Side-chain edits in a nanobody modelled against an EssD-like domain protein

An arginine, with its long, positively charged side chain, stands out among the strand residues of the site considered here, where it follows a leucine and a tyrosine in the chain. It belongs to the target, a type VII secretion system protein EssD-like domain-containing protein from Eubacteriales; the sequence shown may represent a single domain.

Target sequence: MITGTRYFNVEGMLPFENQVAEYIKRQKSNENRHVLYRVTPIYEGENLLASGVQMEAFSVEDKGEEICFNVYVYNVQPGVVINYATGESSLAQ

Starting nanobody (VHH) sequence: EVQLVESGGGLVQAGGSLRLSCVASGITISDDGMAWYRQPPGNERDWVATIYEDSTYYADSVKGRFTVSRDNAKNTLYLQMNSLEPEDTATYYCWDAWAHIWGQGTLVTVSS

Structure prediction before any mutation:
């Protein structure tokens, strides 16, 4: 579990998480859909907070036709300056 | 250059066994989600088996007969195929989901 802003979680990652969830939810009763799914936090140097995450997914049975993404989601909050080395934040002026 | 090269295909009688290999170069496959697909003559490429970390998953048509495995020291993915049936005739492809590459395929022909 990685520390991140509300914007990062709700506006950044959630749409991709929902894309995978809806694909699985829409499977028929005679299907058993599989999605390869990996989320990798990315830290600069020895920073305490991740700069963002790489989110990767691939729908197995249709060879990636419905789900195939490799995106980088930034750990940011609009209007806030974040010090990723320490975890401190302040309002942007 | 990143490559996946399949081998081990050939002609085999029904009920026989084959072991396919997929040797990776230019990448390390030890943590990758990897899969085998097959393309029967005149048909689309269908999923066969997947390995991800320590877990394996199989299409219903091959469960109990096929086993996917990985040898990290040899950077090689395997597909052990037992109790082969004529319906298993296809070109078999190796896929690395994270590198987004396919191998060139190896032909398996199962005769009655």
């Amino acid at each position: 579990m990685i520390t991140g802003t509300r914007y990062f979680n709700v506006e950044g990652m959630l749409p991709f998480e929902n894309q995978v969830a809806e694909y699985i939810k829409r499977q028929k009763s005679n299907e058993n859909r599989h999605v390869l799914y990996r989320v990798t936090p990315i830290y600069e140097g020895e920073n305490l907070l991740a700069s963002g995450v790489q989110m990767e997914a691939f729908s197995v049975e249709d060879k990636g036709e419905e789900i195939c993404f490799n995106v980088y989601v930034y750990n940011v909050q609009p209007g806030v300056v974040i010090n990723y080395a320490t975890g401190e934040s302040s309002l942007a002026q | 250059e990143v490559q996946l090269v399949e081998s081990g295909g050939g002609l085999v009688q029904a009920g026989g066994s084959l072991r396919l290999s997929c040797v990776a170069s230019g990448i390390t496959i030890s943590d990758d989600g990897m899969a085998w697909y097959r393309q029967p003559p005149g048909n689309e490429r269908d999923w066969v088996a997947t390995i991800y970390e320590d877990s394996t998953y199989y299409a219903d048509s091959v469960k109990g007969r096929f086993t996917v495995s990985r040898d990290n020291a040899k950077n090689t993915l395997y597909l052990q195929m037992n109790s082969l049936e004529p319906e298993d005739t296809a070109t078999y492809y190796c896929w690395d989901a994270w590198a987004h590459i396919w191998g060139q395929g190896t032909l398996v022909t199962v005769s009655s």

All structures and effects on binding were predicted by computation, and none was measured experimentally. Residues are numbered sequentially along each chain, without an antibody numbering scheme. Each candidate was made from, and compared with, the best design so far, called the template.

(1) H100M, in the binder's CDR3, left predicted affinity about the same. The edit exchanged a polar imidazole ring for a flexible, nonpolar thioether. Neither design could be placed on the target with confidence, so no contact could be assigned to either side chain. The starting design remained the template.

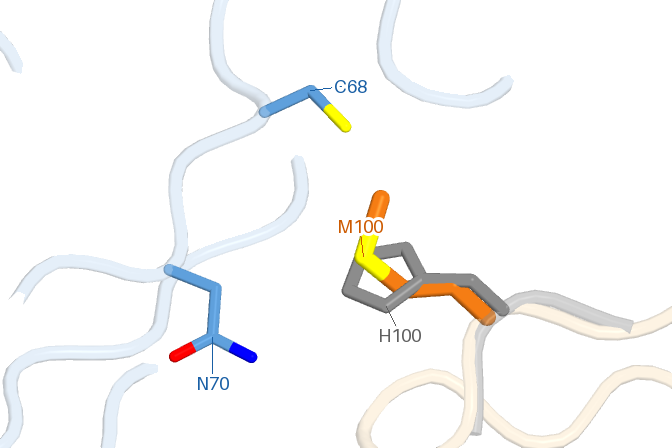
The H100M edit beside target Cys68 and Asn70, with the old side chain in gray, the new one in orange and target residues in blue. Dashes in these pictures mark polar contacts in a single prediction; only those that persist from model to model count as bonds in the text.

(2) The candidate carrying D32N+G33P+S55Q ranked lower. In CDR1 it removed a negative charge and replaced a flexible glycine with a rigid proline, while in CDR2 it lengthened a polar side chain. The binding mode stayed uncertain, leaving no contacts to explain the decline, and the edits were dropped.

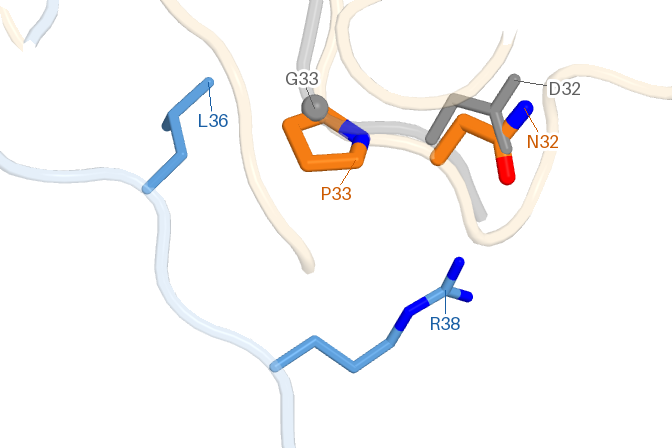
The G33P and D32N edits, shown with target Leu36 and Arg38.

(3) Y57F+W98K was expected to reduce affinity. Binder Tyr57 in CDR2 lost its hydroxyl, and Trp98 in CDR3 gave way to a flexible, positively charged lysine. With no reliable placement before or after, the structural cause was unclear, and neither edit was kept.

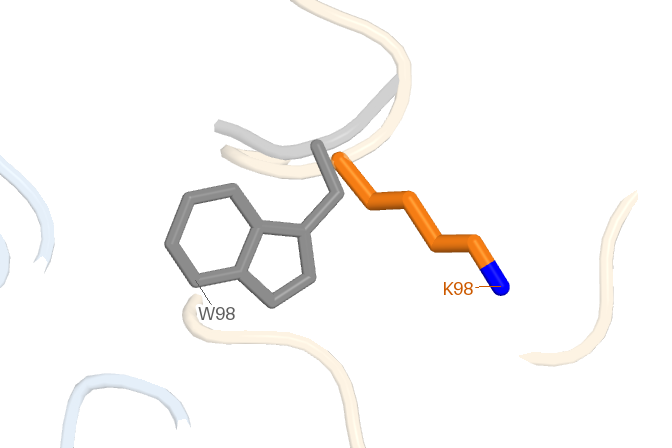
The W98K edit, with the old binder laid onto the new pose and no target residue near enough to be drawn.

(4) With A97G in CDR3, predicted affinity was lower. Glycine removes a methyl group and loosens the backbone. Either effect could have mattered, but the complex remained too uncertain to tell. The template kept Ala97.

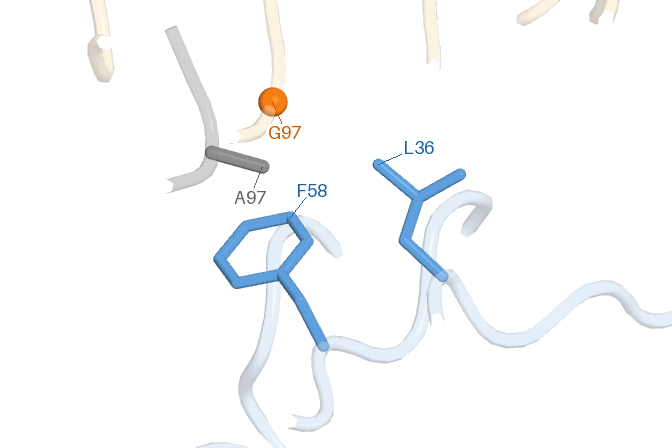
The A97G edit, shown with target Leu36 and Phe58.

(5) Y52Q, in CDR2, was expected to enhance affinity greatly. The nanobody now took up a credible position on the target, with its Gln52 resting against target Leu36 and hydrogen bonding to the backbone of target Tyr37. Glutamine plausibly suits this spot because its methylene groups can lie along a leucine while its amide pairs with an exposed backbone group of the strand, a combination that a bulky, rigid tyrosine would struggle to match. This candidate became the template.

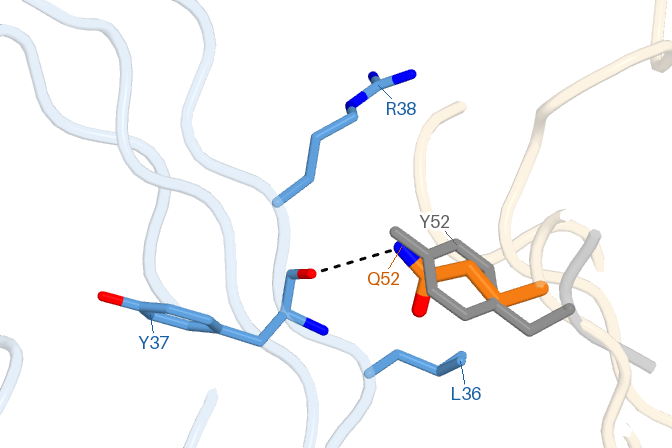
The Y52Q edit, shown with target Leu36, Tyr37 and Arg38.

(6) D31T+D32S+W98H gave a candidate expected to be a much weaker binder. In the template, Trp98 of CDR3 had covered target Leu36, Tyr37, Arg38, Glu56 and Ala57, while Asp31 and Asp32 of CDR1 only grazed target Arg38. After the edits, the nanobody could no longer be placed reliably. A smaller, more polar ring and the removal of negative charge near the arginine were both plausible causes, but could not be separated. The edits were discarded.

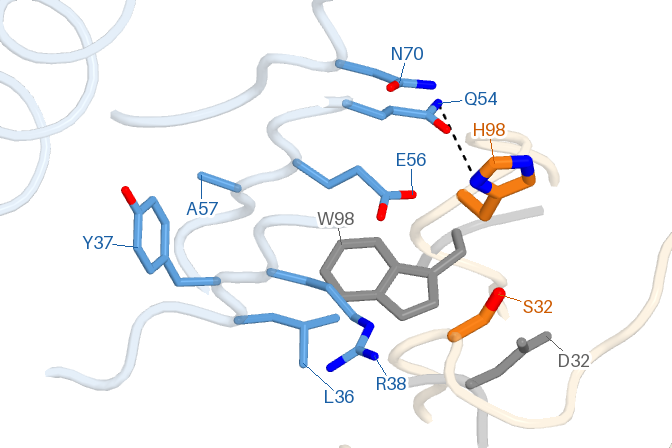
The W98H and D32S edits amid target residues including Leu36, Tyr37, Arg38 and Glu56.

(7) Y57N+W98F was predicted to stabilize the complex. Binder Asn57 lay against target His34, as the tyrosine had. Binder Phe98 gave up the contact with target Ala57 but still covered Leu36, Tyr37, Arg38 and Glu56. Elsewhere, the backbone of binder Asp31 gained a hydrogen bond to target Arg38, and binder Thr50 and Ala97 met target Val60 and Leu36, respectively, although binder Gln52 lost its contact with that leucine. The smaller side chains may have let the surfaces settle together more closely. Neither could be credited alone, and both entered the template.

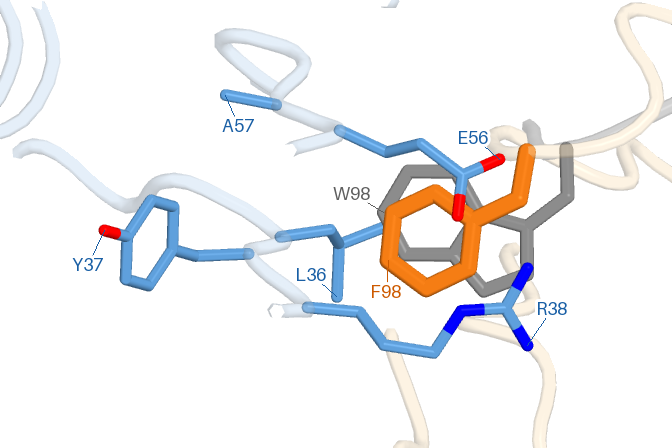
The W98F edit, shown with target Leu36, Tyr37, Arg38, Glu56 and Ala57.

(8) The N57D+A97F+F98M candidate ranked far lower and had no dependable binding mode. Binder Ala97 had fitted against target Leu36 and Phe58, where a phenyl ring may have been too large. However, the candidate also put a charge at the position facing target His34 and replaced the ring of binder Phe98 with a flexible chain, so crowding was only one possible cause. The template was unchanged.

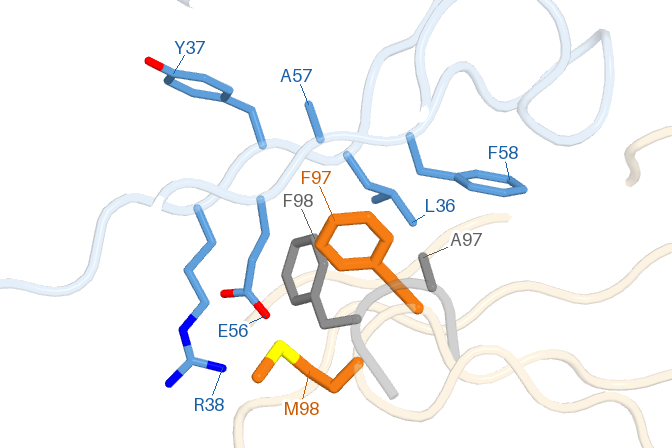
The F98M and A97F edits amid target residues including Leu36, Arg38, Glu56 and Phe58.

(9) For D31S+F98Q, predicted affinity was lower. Binder Ser31 preserved the backbone hydrogen bond to target Arg38 and also bonded to it through its side chain. Binder Gln98, however, only brushed target Arg38 and Glu56, and neighbouring Ala97 lost contact with target Phe58. The added hydrogen bond apparently could not make up for the nonpolar surface left uncovered, and neither edit was carried forward.

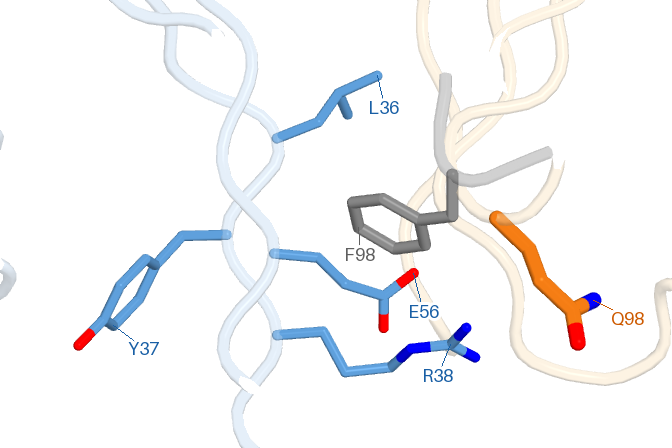
The F98Q edit, shown with target Leu36, Tyr37, Arg38 and Glu56.

(10) F98R alone was predicted to destabilize the complex. The new arginine formed a salt bridge with target Glu56, but also brought its positive charge close to target Arg38. The broad contact made by the phenyl ring disappeared, and binder Ala97 parted from target Leu36 and Phe58. Because opposite charges sit close together in this patch, a neutral ring lying across them probably fits better than a charge that attracts one and repels the other. The template retained Phe98.

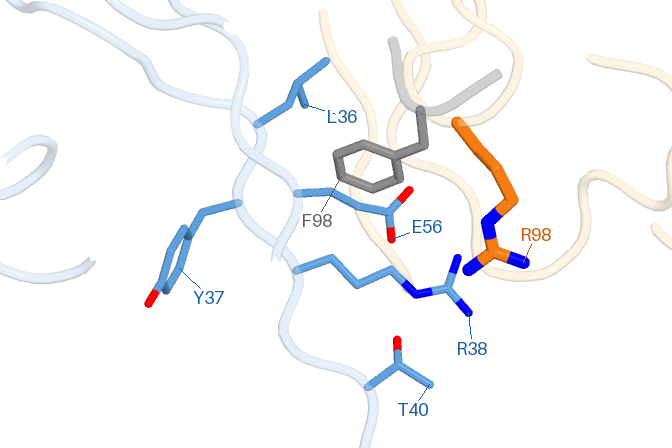
The F98R edit, shown with target Leu36, Tyr37, Arg38, Thr40 and Glu56.

(11) D31G, in CDR1, ranked about level with the template. Binder Gly31 made the same backbone hydrogen bond to target Arg38 as the aspartate had. A main-chain bond needs no particular side chain, which probably explains why the carboxylate was dispensable. The edit was not adopted from this candidate.

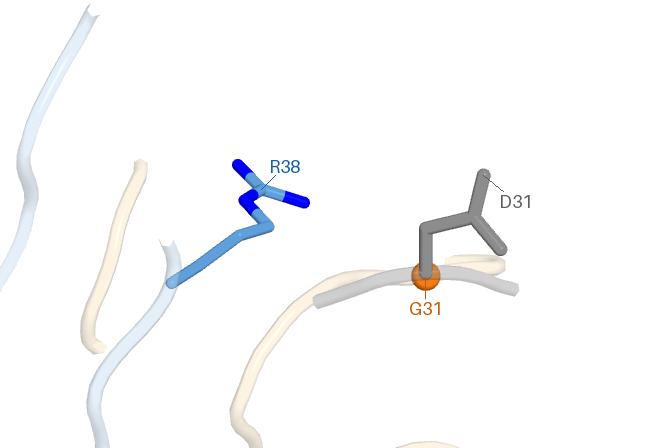
The D31G edit, shown with target Arg38.

(12) Q52F was expected to reduce affinity. Binder Phe52 leaned on target Leu36 and Arg38, but its ring could not reproduce the glutamine's hydrogen bond to the backbone of target Tyr37. Binder Ala97 also lost its contact with target Leu36. Together with the earlier comparison against tyrosine, this suggested that a polar link to the strand was worth more here than aromatic bulk. Gln52 stayed in the template.

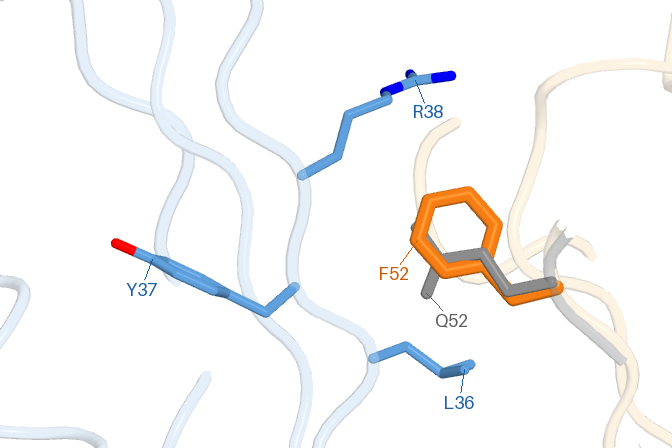
The Q52F edit, shown with target Leu36, Tyr37 and Arg38.

(13) With D31G+D32E+M34L, all in CDR1, the candidate was expected to be a stronger binder. The edited positions kept their roles: Gly31 held the backbone hydrogen bond to target Arg38, Glu32 formed a salt bridge with that arginine as Asp32 had, and Leu34, like the methionine, made only marginal contact with target Leu36. The new contacts appeared in CDR2, where binder Gln52 regained target Leu36 and binder Asn57 formed a hydrogen bond to target His34. Since D31G alone had been neutral, the longer acid or the branched leucine may have adjusted how the loops sat, although neither was tested separately. This candidate became the template.

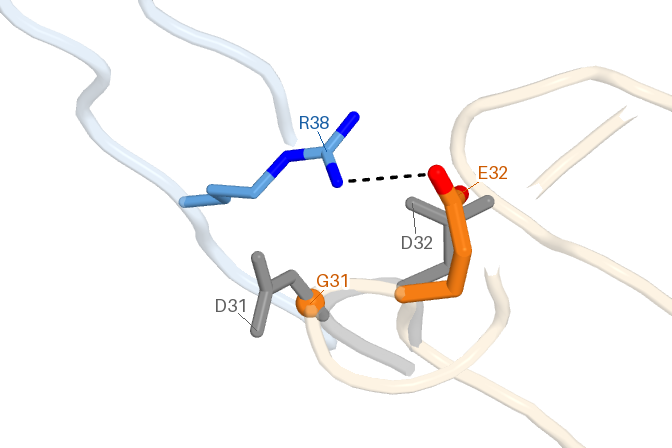
The D31G and D32E edits, shown with target Arg38.

(14) G31F+N57S+F98W ranked lower. Binder Phe31 kept the backbone bond to target Arg38, while the shorter Ser57 still touched target His34 but no longer hydrogen bonded to it. Binder Trp98 extended its coverage to target Ala57, and binder Trp102 reached target Lys63. Against these gains, binder Glu32 lost its salt bridge to target Arg38, and binder Ala97 left target Leu36. The added surface seemingly did not repay the lost interactions, and the edits were set aside.

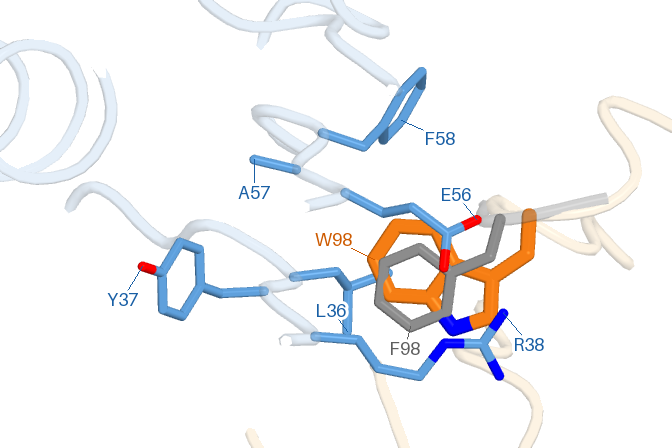
The F98W edit amid target residues including Leu36, Arg38, Glu56 and Ala57.

(15) E32N+Q52Y+F98W was predicted to destabilize the complex greatly. The neutral Asn32 of the binder could not form a salt bridge and scarcely reached target Arg38. Binder Tyr52 lay against target Leu36 and Arg38 without bonding to the strand backbone. Although Trp98 covered the same target residues as the phenylalanine, binder Thr50 and Ala97 both lost contact with target Leu36. Removing the polar anchors while loosening the fit around the leucine offered a likely explanation for the size of the decline. None of the edits was kept.

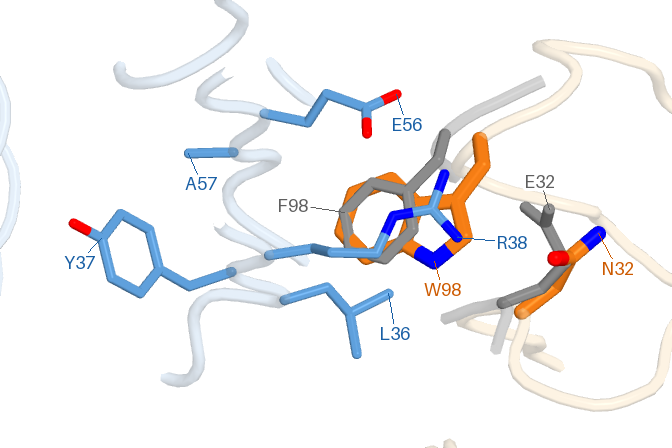
The F98W and E32N edits, shown with target Leu36, Tyr37, Arg38, Glu56 and Ala57.

(16) For L34Y+N57Y+F98I, predicted affinity was far lower, and the nanobody's position became uncertain. Large rings replaced binder Leu34, which had been at the fringe of target Leu36, and binder Asn57, the hydrogen-bond partner of target His34. Meanwhile, a branched aliphatic side chain replaced the flat ring in CDR3. Crowding, lost coverage or both could have been responsible, and the template stood.

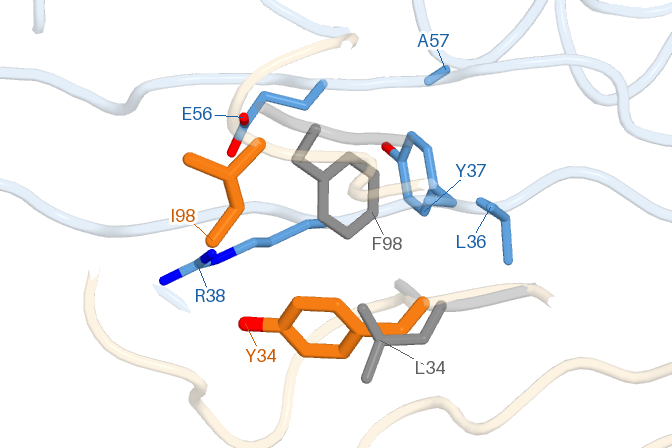
The F98I and L34Y edits, shown with target Leu36, Tyr37, Arg38, Glu56 and Ala57.

(17) F98G alone was expected to reduce affinity sharply. Without a side chain, binder position 98 lost target Leu36 and Tyr37 and only skimmed Arg38 and Glu56. Binder Ala97 also separated from target Phe58, and binder Asn57 lost its hydrogen bond to target His34. A new contact between binder Trp102 and target Lys63 did not compensate. The phenyl ring therefore appeared both to cover its own patch and to support the fit elsewhere, and it was retained.

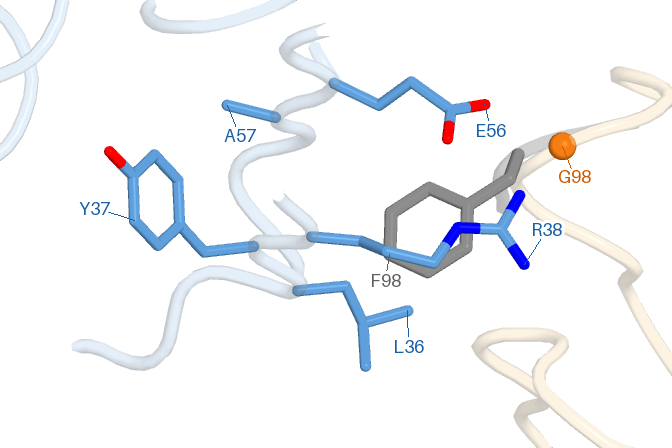
The F98G edit, shown with target Leu36, Tyr37, Arg38, Glu56 and Ala57.

(18) The T50F+A97D+F98L candidate was expected to be a far weaker binder, and no trustworthy complex emerged. In the template, Thr50 of CDR2 had sat against target Leu36 and Val60, and Ala97 against target Leu36 and Phe58. A phenyl ring may have overfilled the first space, and a carboxylate would be costly to bury in the second. The simultaneous loss of the binder's Phe98 ring prevented any single attribution, and the edits were dropped.

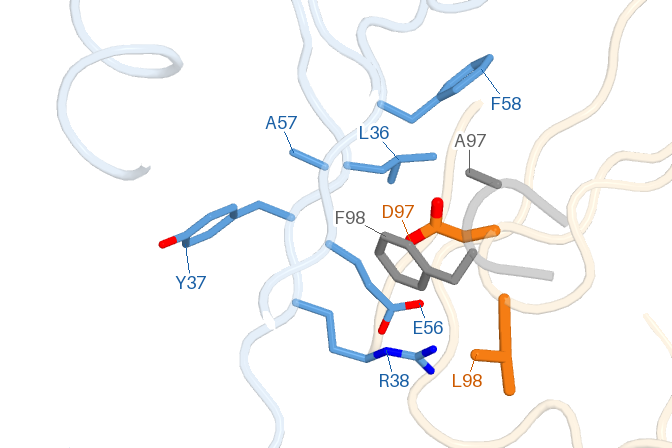
The F98L and A97D edits, with the candidate laid onto the template's pose near target residues including Leu36, Arg38 and Phe58.

(19) G33E+F98Y ranked far lower, with no reliable placement on the target. Binder Gly33 in CDR1 had lain just within reach of target Leu36, so glutamate may have introduced bulk and charge beside a nonpolar side chain. Tyrosine preserved the ring at binder position 98 but added a hydroxyl that would need a partner if buried. The effects could not be told apart, and the template was kept.

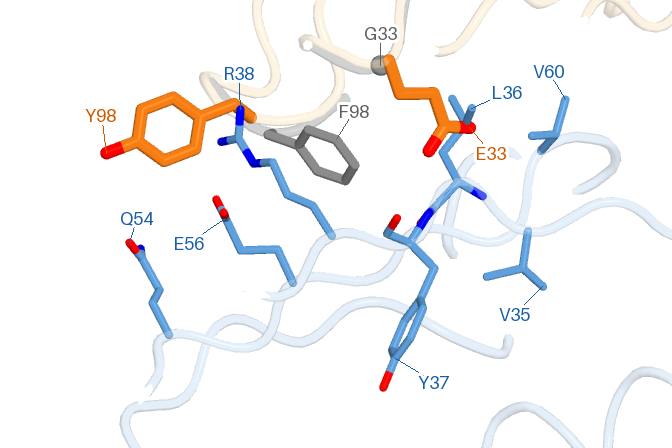
The F98Y and G33E edits, with the candidate laid onto the template's pose near target residues including Leu36, Arg38 and Glu56.

The best design overall was candidate 13, which carried D31G+D32E+M34L+Y52Q+Y57N+W98F relative to the starting nanobody. It ranked far higher than the start, and its interface was predicted with moderate confidence.

Final nanobody sequence: EVQLVESGGGLVQAGGSLRLSCVASGITISGEGLAWYRQPPGNERDWVATIQEDSTNYADSVKGRFTVSRDNAKNTLYLQMNSLEPEDTATYYCWDAFAHIWGQGTLVTVSS

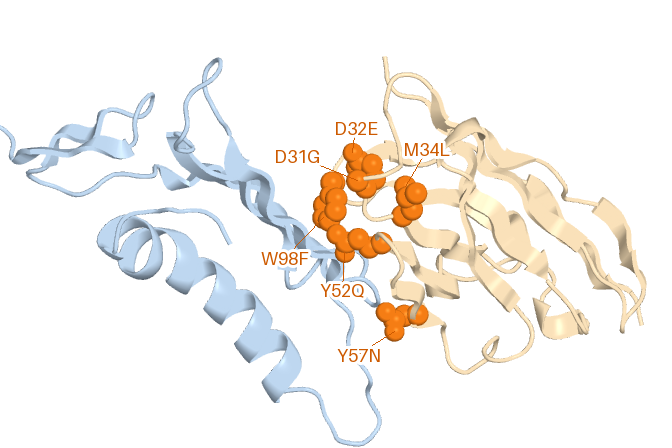
The whole final complex, with the target in pale blue, the binder in pale orange and the side chains that differ from the start as orange spheres.

Overall, the predictions favored a binder that surrounded target Leu36 with closely fitting side chains and added polar links nearby. The clearest evidence concerned binder positions 52 and 98. At 52, glutamine, bonding to the backbone of target Tyr37, was preferred over phenylalanine and tyrosine. At 98, the preference was for a neutral, flat ring across target Leu36, Tyr37, Arg38 and Glu56. Phenylalanine featured in the highest-ranked designs, while tryptophan covered the same patch but was compared with it only alongside other edits.

With less direct support, the predictions favored an acid at binder position 32 to pair with target Arg38, asparagine at 57 facing target His34, and the small Thr50 and Ala97 against target Leu36, Val60 and Phe58. Binder position 31 bonded through its backbone and kept that bond with varied side chains. Unedited residues completed the modelled interface: binder Trp95 met target Phe58, and framework Trp47 met target His34, Val60 and Glu61. The binder's own Tyr37 bonded to the backbone of target Val60 and touched target Lys63, to which the backbone of binder Arg45 also bonded.

The predictions disfavored an aromatic ring at binder position 52, and either glycine or arginine at 98. Bulky or charged replacements at 33, 50 and 97, and a ring at 34, also warranted caution, although they were seen only in combinations. A new hydrogen bond or salt bridge did not raise predicted affinity when it came at the expense of the nonpolar fit around target Leu36 and Phe58.